Side-chain substitutions in a minibinder against an Aspergillaceae hydrolase

Our target is an AB hydrolase-1 domain-containing protein from Aspergillaceae.

Target sequence: MWWWLFTPTADYPQMRQLKDWTRQQKGLTGGVTHLFFCCSFIIPEGESLISAFGGNDLPWFMVTDDRLEVNPANPDKVFYNDCNAAQVESAVASLRPHSYQCFHSPCTYAAWKEVPSTYLYCLRDAAIPLAVQKMMVEDTARGFGMKTETVDASHSPFISQPDELTAAIRRAAGENV

Starting minibinder: LSEKSKRMLEEARQFAEESGIPYNEEIPDAFFDRFLRTLDRDGSNLEVLIQIDPYFGLVVFIR

Folding the sequences together gives this model.
């Protein structure tokens, strides 16, 4: 099951709604029991992505002159550095500019503080370097028991390593795979 | 796709609609199809919502 978040408003406001997903149905145990993060940002409540990085754009941000949109510099190297040539061509052709304002929106709900979570480290991620991934898990999420796994992948393991990613999601859910 | 997988896709669509979240009905990402076929093949009862963004990465909500 999937969905694509198109609007970048309030980083993860949907997590509060998703945590309560089935609680309105009273007596159900079917609410969100675990979160799985991969190539994602772990941001403290009250901070935006930009503020968490000291008020600086990420190195690959190509911000438009009107400061409304971001494009990735060198997306083949930044997002897709473990993808084959055909995968890179297709993925780059499908890329769209992202709202720059989204990166300034404060996080209002850090669901990983309340829901058991796993972060999958992508060793070759050039958009979020491994050192930054570790800082987010070990420092930002310190004390919340976030579990970790590792995959030798880029920022896009859902393209380049779909089976390894699927297995990691299934393990986070408690399956023995 | 199995009936379980079809139901999970419909539930995700319904959740997005009720929550005011844009739902992208274009699923060019072979990952979702491959993921669901793997669950069906192995008889997994896993229920998830998967968010994928080229910039913000992947978040999976496990039920």
């Amino acid at each position: 099951m999937w969905w694509w978040l198109f609007t970048p408003t309030a980083d993860y406001p949907q997590m509060r709604q998703l945590k309560d997903w089935t609680r309105q149905q009273k007596g159900l145990t079917g609410g969100v029991t675990h979160l799985f993060f991969c190539c994602s940002f772990i941001i403290p409540e009250g901070e935006s992505l930009i503020s968490a990085f000291g008020g600086n754009d990420l190195p690959w941000f190509m911000v438009t002159d009107d400061r409304l949109e971001v494009n990735p510099a060198n997306p083949d190297k930044v997002f897709y550095n473990d993808c084959n040539a055909a995968q890179v061509e297709s993925a780059v052709a499908s890329l769209r500019p992202h709202s720059y304002q989204c990166f300034h929106s404060p996080c209002t709900y850090a669901a990983w503080k309340e829901v058991p979570s796993t972060y999958l480290y992508c060793l070759r991620d050039a958009a979020i370097p491994l050192a930054v991934q570790k800082m987010m898990v070990e420092d930002t999420a310190r004390g919340f028991g976030m579990k970790t796994e590792t995959v030798d992948a880029s920022h896009s393991p859902f393209i380049s390593q779909p089976d390894e990613l699927t297995a990691a999601i299934r393990r986070a859910a408690g399956e023995n795979v | 796709l199995s009936e379980k997988s079809k139901r999970m896709l419909e539930e995700a669509r319904q959740f997005a609609e009720e929550s005011g979240i844009p739902y992208n009905e274009e699923i060019p990402d072979a990952f979702f199809d491959r993921f669901l076929r793997t669950l069906d093949r192995d008889g997994s009862n896993l229920e998830v919502l998967i968010q994928i963004d080229p910039y913000f990465g992947l978040v999976v909500f496990i039920r």

Every structure and outcome here comes from computation, not from experiment.

1. We begin with A30→P + Q51→R + Y55→W. A30, in the binder's second helix, has no lasting contact, first-strand Q51 touches target W3 and L5, and loop residue Y55 sits among target W60, P72, F79 and H98. Against the start, predicted binding is weaker. R51 moves to target Y12, while W55 reaches more of its pocket but loses tyrosine's side-chain hydrogen bonds. Proline may strain the helix, though its effect is not isolated.

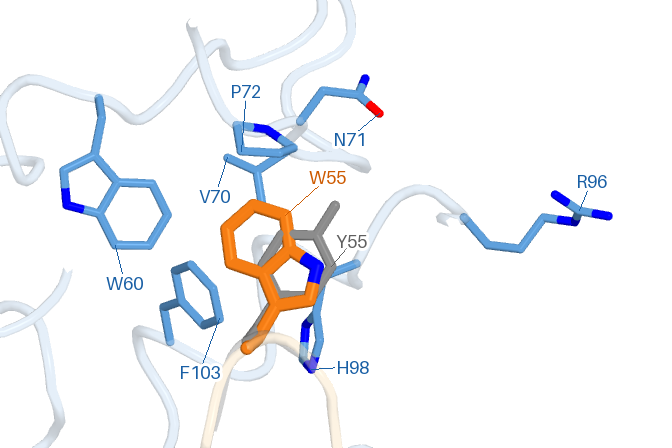
Y55→W among target W60, P72, H98 and F103, with the old side chain gray, the new one orange and target residues blue. Dashes in these pictures mark polar contacts in a single prediction; the text counts only contacts that most of the models share.

2. In I27→Y + V59→F, second-helix I27 has no regular partner, and second-strand V59 rests against target Y12 and F37. The pair produces essentially no net change in computed binding, so we keep the start. Y27 finds target W3, and F59 trades Y12 for target M15 and S40, perhaps an even exchange.

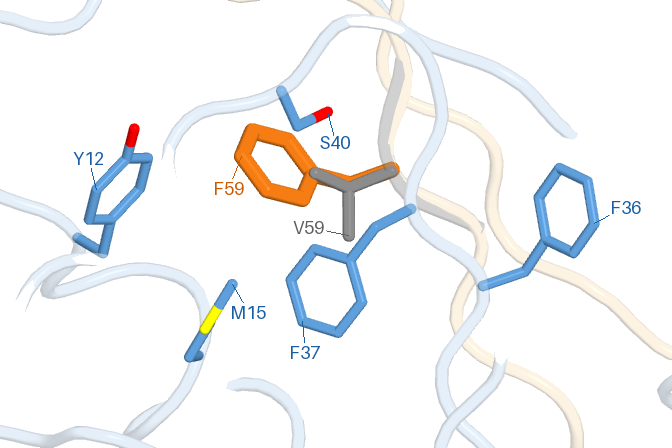
V59→F beside target Y12, M15, F37 and S40.

3. Next comes S19→W + F35→Q. First-helix S19 grazes target Q17, and second-helix F35 lies on target T166 and I169. Predicted affinity is compromised. W19 settles against Q17, while Q35 hydrogen-bonds to target D163 and T166 but leaves I169. Exposed hydrogen bonds may be poor compensation for hydrophobic contact.

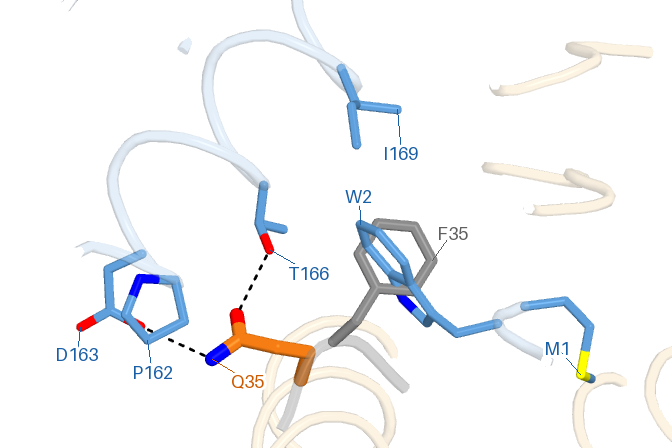
F35→Q near target P162, D163, T166 and I169.

4. V59→E + F61→Y + R63→Y alters the second strand and tail. V59 touches target Y12 and F37, F61 meets target M15, L18, V32 and L35, and R63 meets target T22. The model leaves interface strength about the same, and the start stays. E59 hydrogen-bonds to target S40, Y61 keeps only V32 and L35, and Y63 moves to target G31 and V32. Gains and losses plausibly cancel.

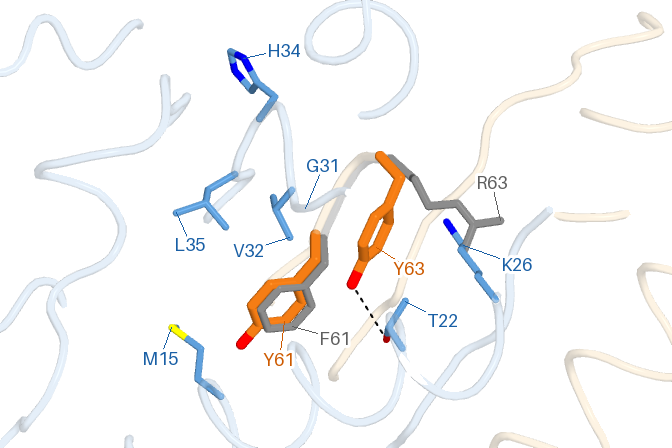
R63→Y and F61→Y with target M15, T22, G31, V32 and L35.

5. F15→I + V59→A shrinks first-helix F15, which covers target Q17, L18 and W21, and V59, beside target Y12 and F37. Our screen predicts roughly unchanged binding, and neither is adopted. I15 retains L18 and W21, and A59 retains F37, suggesting that the extra bulk is dispensable.

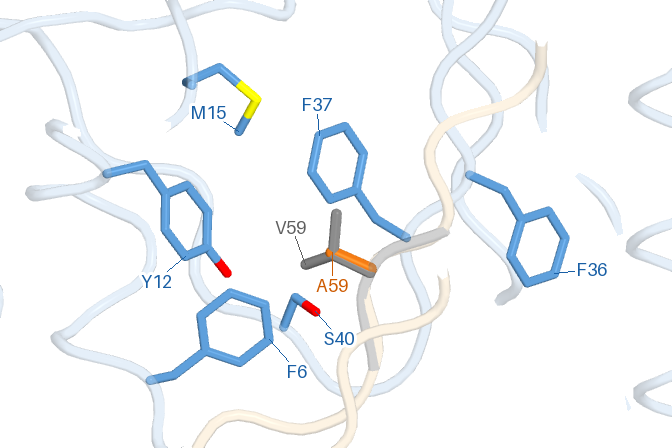
V59→A beside target Y12 and F37.

6. Now take F31→L + L58→F + I62→Y. Second-helix F31 contacts target F158, P162 and L165. On the second strand, L58 touches target F36 and C38, and I62 touches target H34, A172 and A173. Versus the best design so far, modelled binding is weaker. Both new rings add contacts, including target I169, but L31 moves to target S90 and A91, and its helix loses contacts with target T166 and R170. The larger strand residues may crowd that helix.

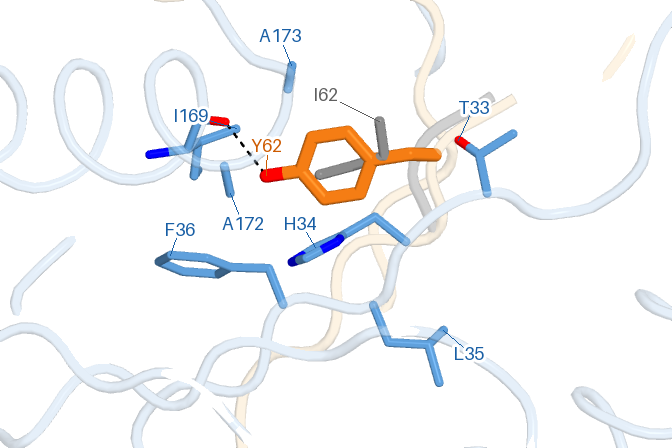
I62→Y among target H34, F36, I169, A172 and A173.

7. In P54→A + F56→E + V59→P, loop residue P54 touches target L95, second-strand F56 meets target F41, H98 and F103, and V59 meets target Y12 and F37. Together they produce a predicted loss in binding. A54 turns to target F79, E56 hydrogen-bonds to H98 but loses F41, and P59 moves to target F6. Charge among aromatic rings and proline in a paired strand are both plausible costs.

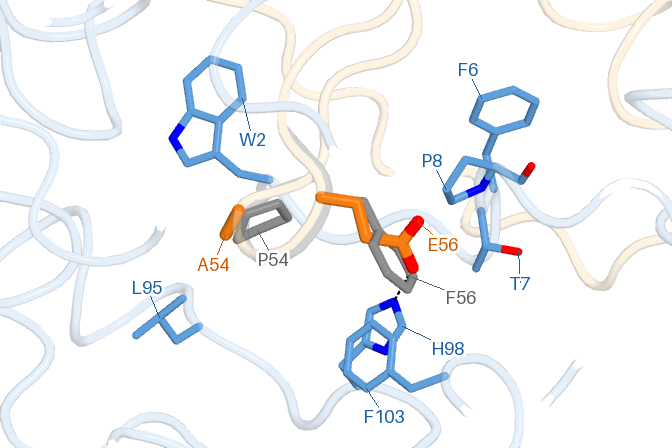
F56→E and P54→A near target T7, L95, H98 and F103.

8. F31→L + Y55→H replaces the helix ring on target F158, P162 and L165 and the loop ring in the target's W60 pocket. Computed affinity suffers. L31 again leaves its patch, now for target A91 and I159. H55 loses target P72 and F79, along with tyrosine's hydrogen bonds. Either site may need a larger side chain.

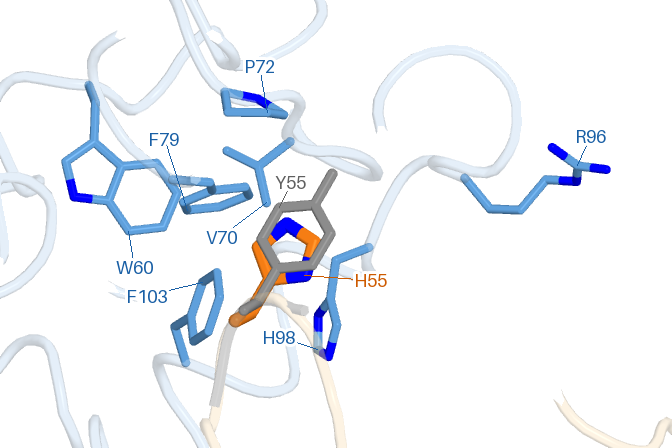
Y55→H among target W60, P72, F79, H98 and F103.

9. With P22→I + F56→Y, we change a loop proline that brushes target W3 and F6, and the strand ring against target F41, H98 and F103. The model finds the interface about as strong, so the start remains. I22 has no lasting contact, and Y56 swaps F41 for target T7. Keeping an aromatic ring at 56 appears tolerable.

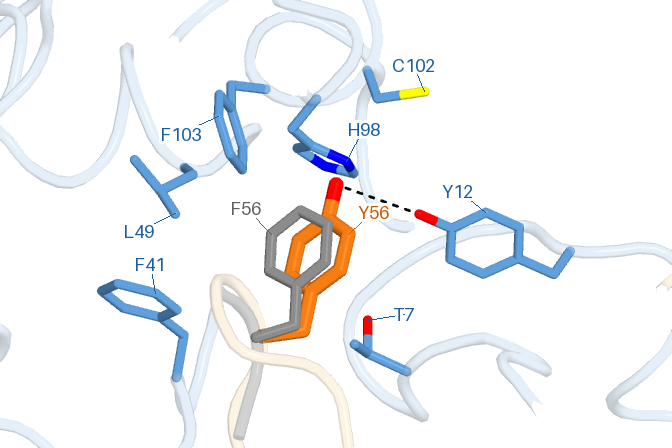
F56→Y beside target T7, F41, H98 and F103.

10. E47→D + Y55→W changes two loop residues. E47 has no regular partner, while Y55 occupies its pocket and hydrogen-bonds to the backbone of target V70 and R96. Our screen predicts stronger binding, making this the best design so far. W55 gives up those bonds but adds packing against target F61, V70, N71 and F103. The binder repositions, bringing its I27 onto target A91, F158 and I159. A fuller pocket probably helps, although D47, still without a partner, may contribute. Mutant 1 also carries W55, so the accompanying substitutions matter.

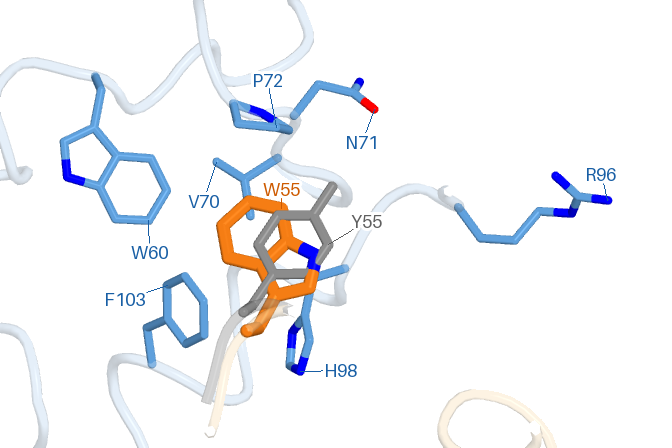
Y55→W with target W60, V70, N71, R96 and F103.

11. On this new background comes D33→N + Q51→R + I52→L. Second-helix D33 and first-strand Q51 have no lasting contacts here, and neighbouring I52 touches target F158. Against mutant 10, predicted binding is far weaker. N33 stays unengaged, R51 meets target W4, and L52 adds target W3, but the binder shifts and I27 loses its new contacts. Leucine's different branching or the added net positive charge might drive that movement.

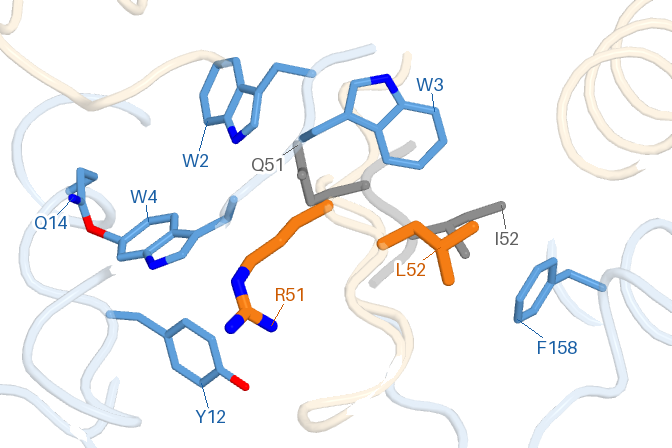
Q51→R and I52→L near target W3, W4 and F158.

12. In L46→F + L49→A + I62→F, loop residue L46 touches target R170 and A173, first-strand L49 touches target W21, and I62 lies against target H34, A172 and A173. The combination produces a loss in modelled binding. Both rings reach target I169, A49 meets target W3, and the binder moves. As in mutant 6, crowding near I169 is a possible cause.

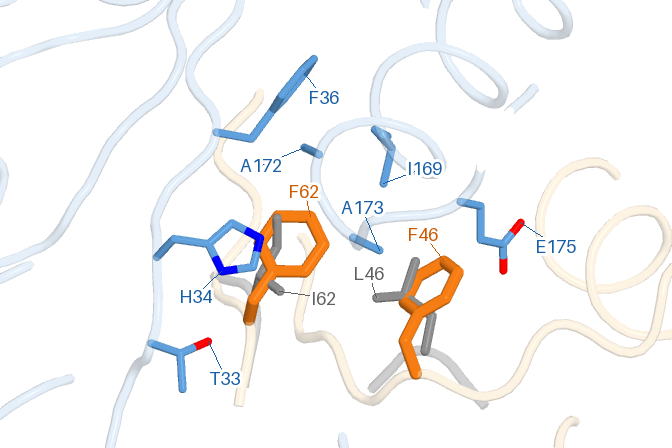
I62→F and L46→F among target H34, I169, A173 and E175.

13. Consider F15→L + P28→S + Q51→R. F15 now touches only target W21, while second-helix P28 and first-strand Q51 lack regular partners. Predicted affinity improves, and we carry all three forward. L15 meets target Q14, R51 meets target A10, and S28 stays unengaged. Nearby, binder P22 reaches target R96, and binder N24 hydrogen-bonds to the backbone of target S90. Removing proline may let that loop settle, but no substitution earns sole credit, and R51 also appears in mutants predicted to be weaker.

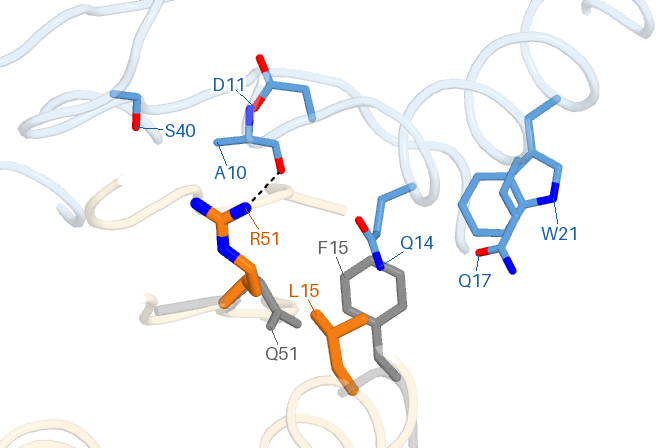
Q51→R and F15→L near target A10, Q14 and W21.

14. In S19→W + V59→M, first-helix S19 skims target F6 and Q14, and strand residue V59 rests on target F37. The model says the interface is greatly weakened relative to mutant 13. M59 keeps F37 and W19 engages target Q14 and Q17, but binder P22 and N24 lose their new contacts. The bulky tryptophan may pull that loop away.

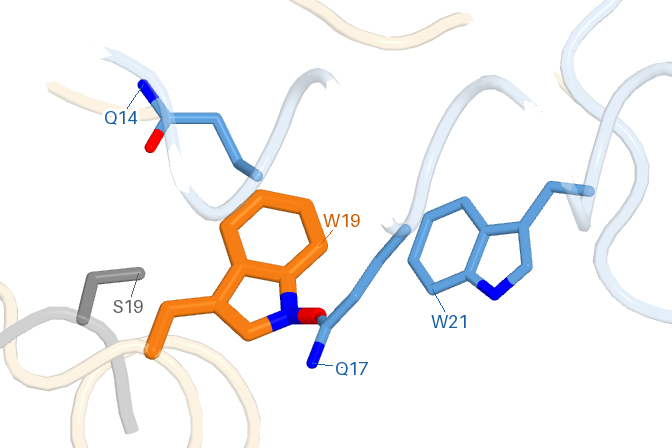
S19→W beside target Q14, Q17 and W21, with the old binder overlaid on the new pose.

15. L49→A + G57→A involves only glancing contacts: first-strand L49 with target Q14, and second-strand G57 with target C38, C39, S40 and H155. Our screen predicts much weaker binding. A49 has no partner and A57 only brushes C38 and C39, so contacts hardly explain the drop. Position 57 may need glycine's backbone freedom, or L49 may support the binder's fold.

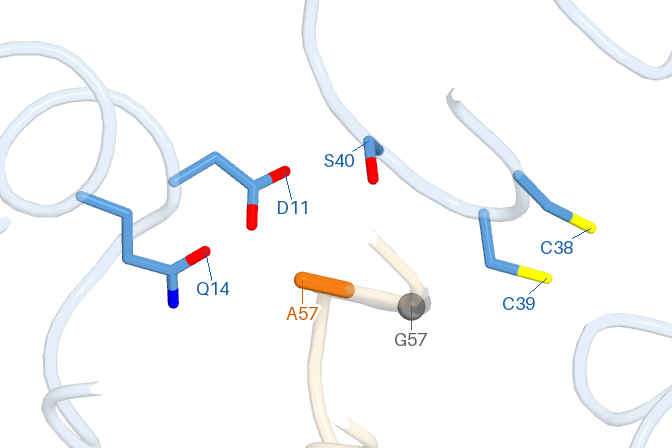
G57→A beside target C38, C39 and S40.

16. L46→F + W55→Q changes the loop leucine on target R170 and the tryptophan filling the target's W60 pocket. Versus the best design so far, expected binding is far weaker. F46 adds target A173 and E175, but Q55 merely grazes target H155, and the binder shifts. Emptying the aromatic pocket is the likeliest cause, although F46 is never tested alone.

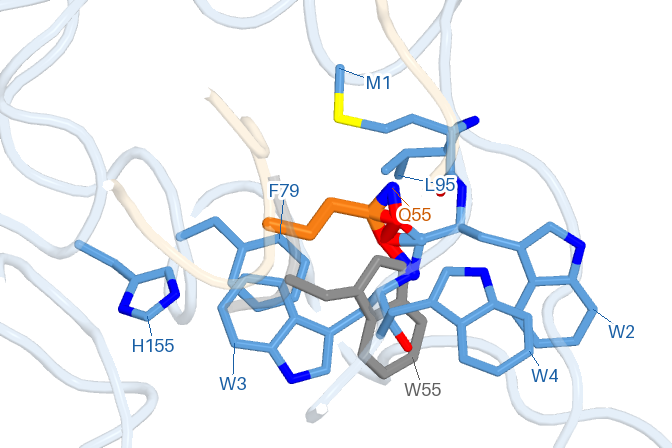
W55→Q near target F79, L95 and H155.

The best design overall is mutant 13, which carries F15→L + P28→S + E47→D + Q51→R + Y55→W. It is predicted to bind far better than the start, with a confidently modelled interface.

Final sequence: LSEKSKRMLEEARQLAEESGIPYNEEISDAFFDRFLRTLDRDGSNLDVLIRIDPWFGLVVFIR

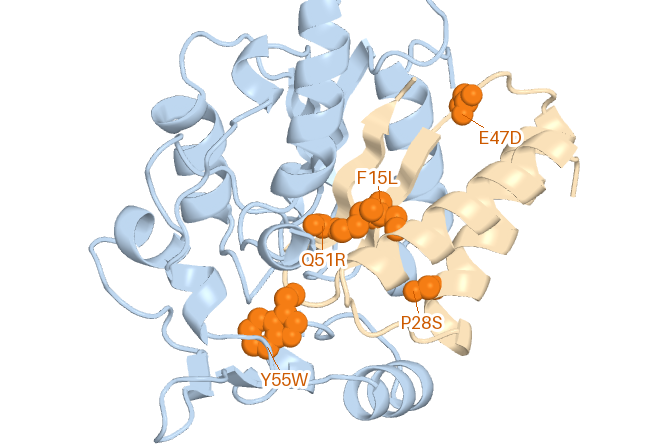
The final complex, with the target pale blue, the binder pale orange and the side chains that differ from the start as orange spheres.

So what does this target want? The predictions favor a large aromatic at binder position 55, with tryptophan in the best design, among target W60, P72, F79, H98 and F103, and another ring at 56. The binder's second strand pairs with the backbone of target T33, H34, F36 and C38, using medium-sized hydrophobic residues at 58, 60 and 62. Position 59 appears more permissive.

On the binder's second helix, the favored design sets hydrophobic I27, F31 and F35 against the target surface around F158, P162 and I169. Binder R34 and D42 form salt bridges with target D163 and R170, though neither is varied, and the loop carrying P22 and N24 lies against target S90, S94 and R96.

Because every mutant combines substitutions, the cautions are inferences. The predictions disfavor smaller or more polar residues at binder positions 31, 35 and 55, charge at 56, aromatic bulk at 46, 58 and 62, tryptophan at 19, alanine at 49 or 57, and proline at 30 or 59. Extra local contacts seem worth little when they displace the rest of the interface.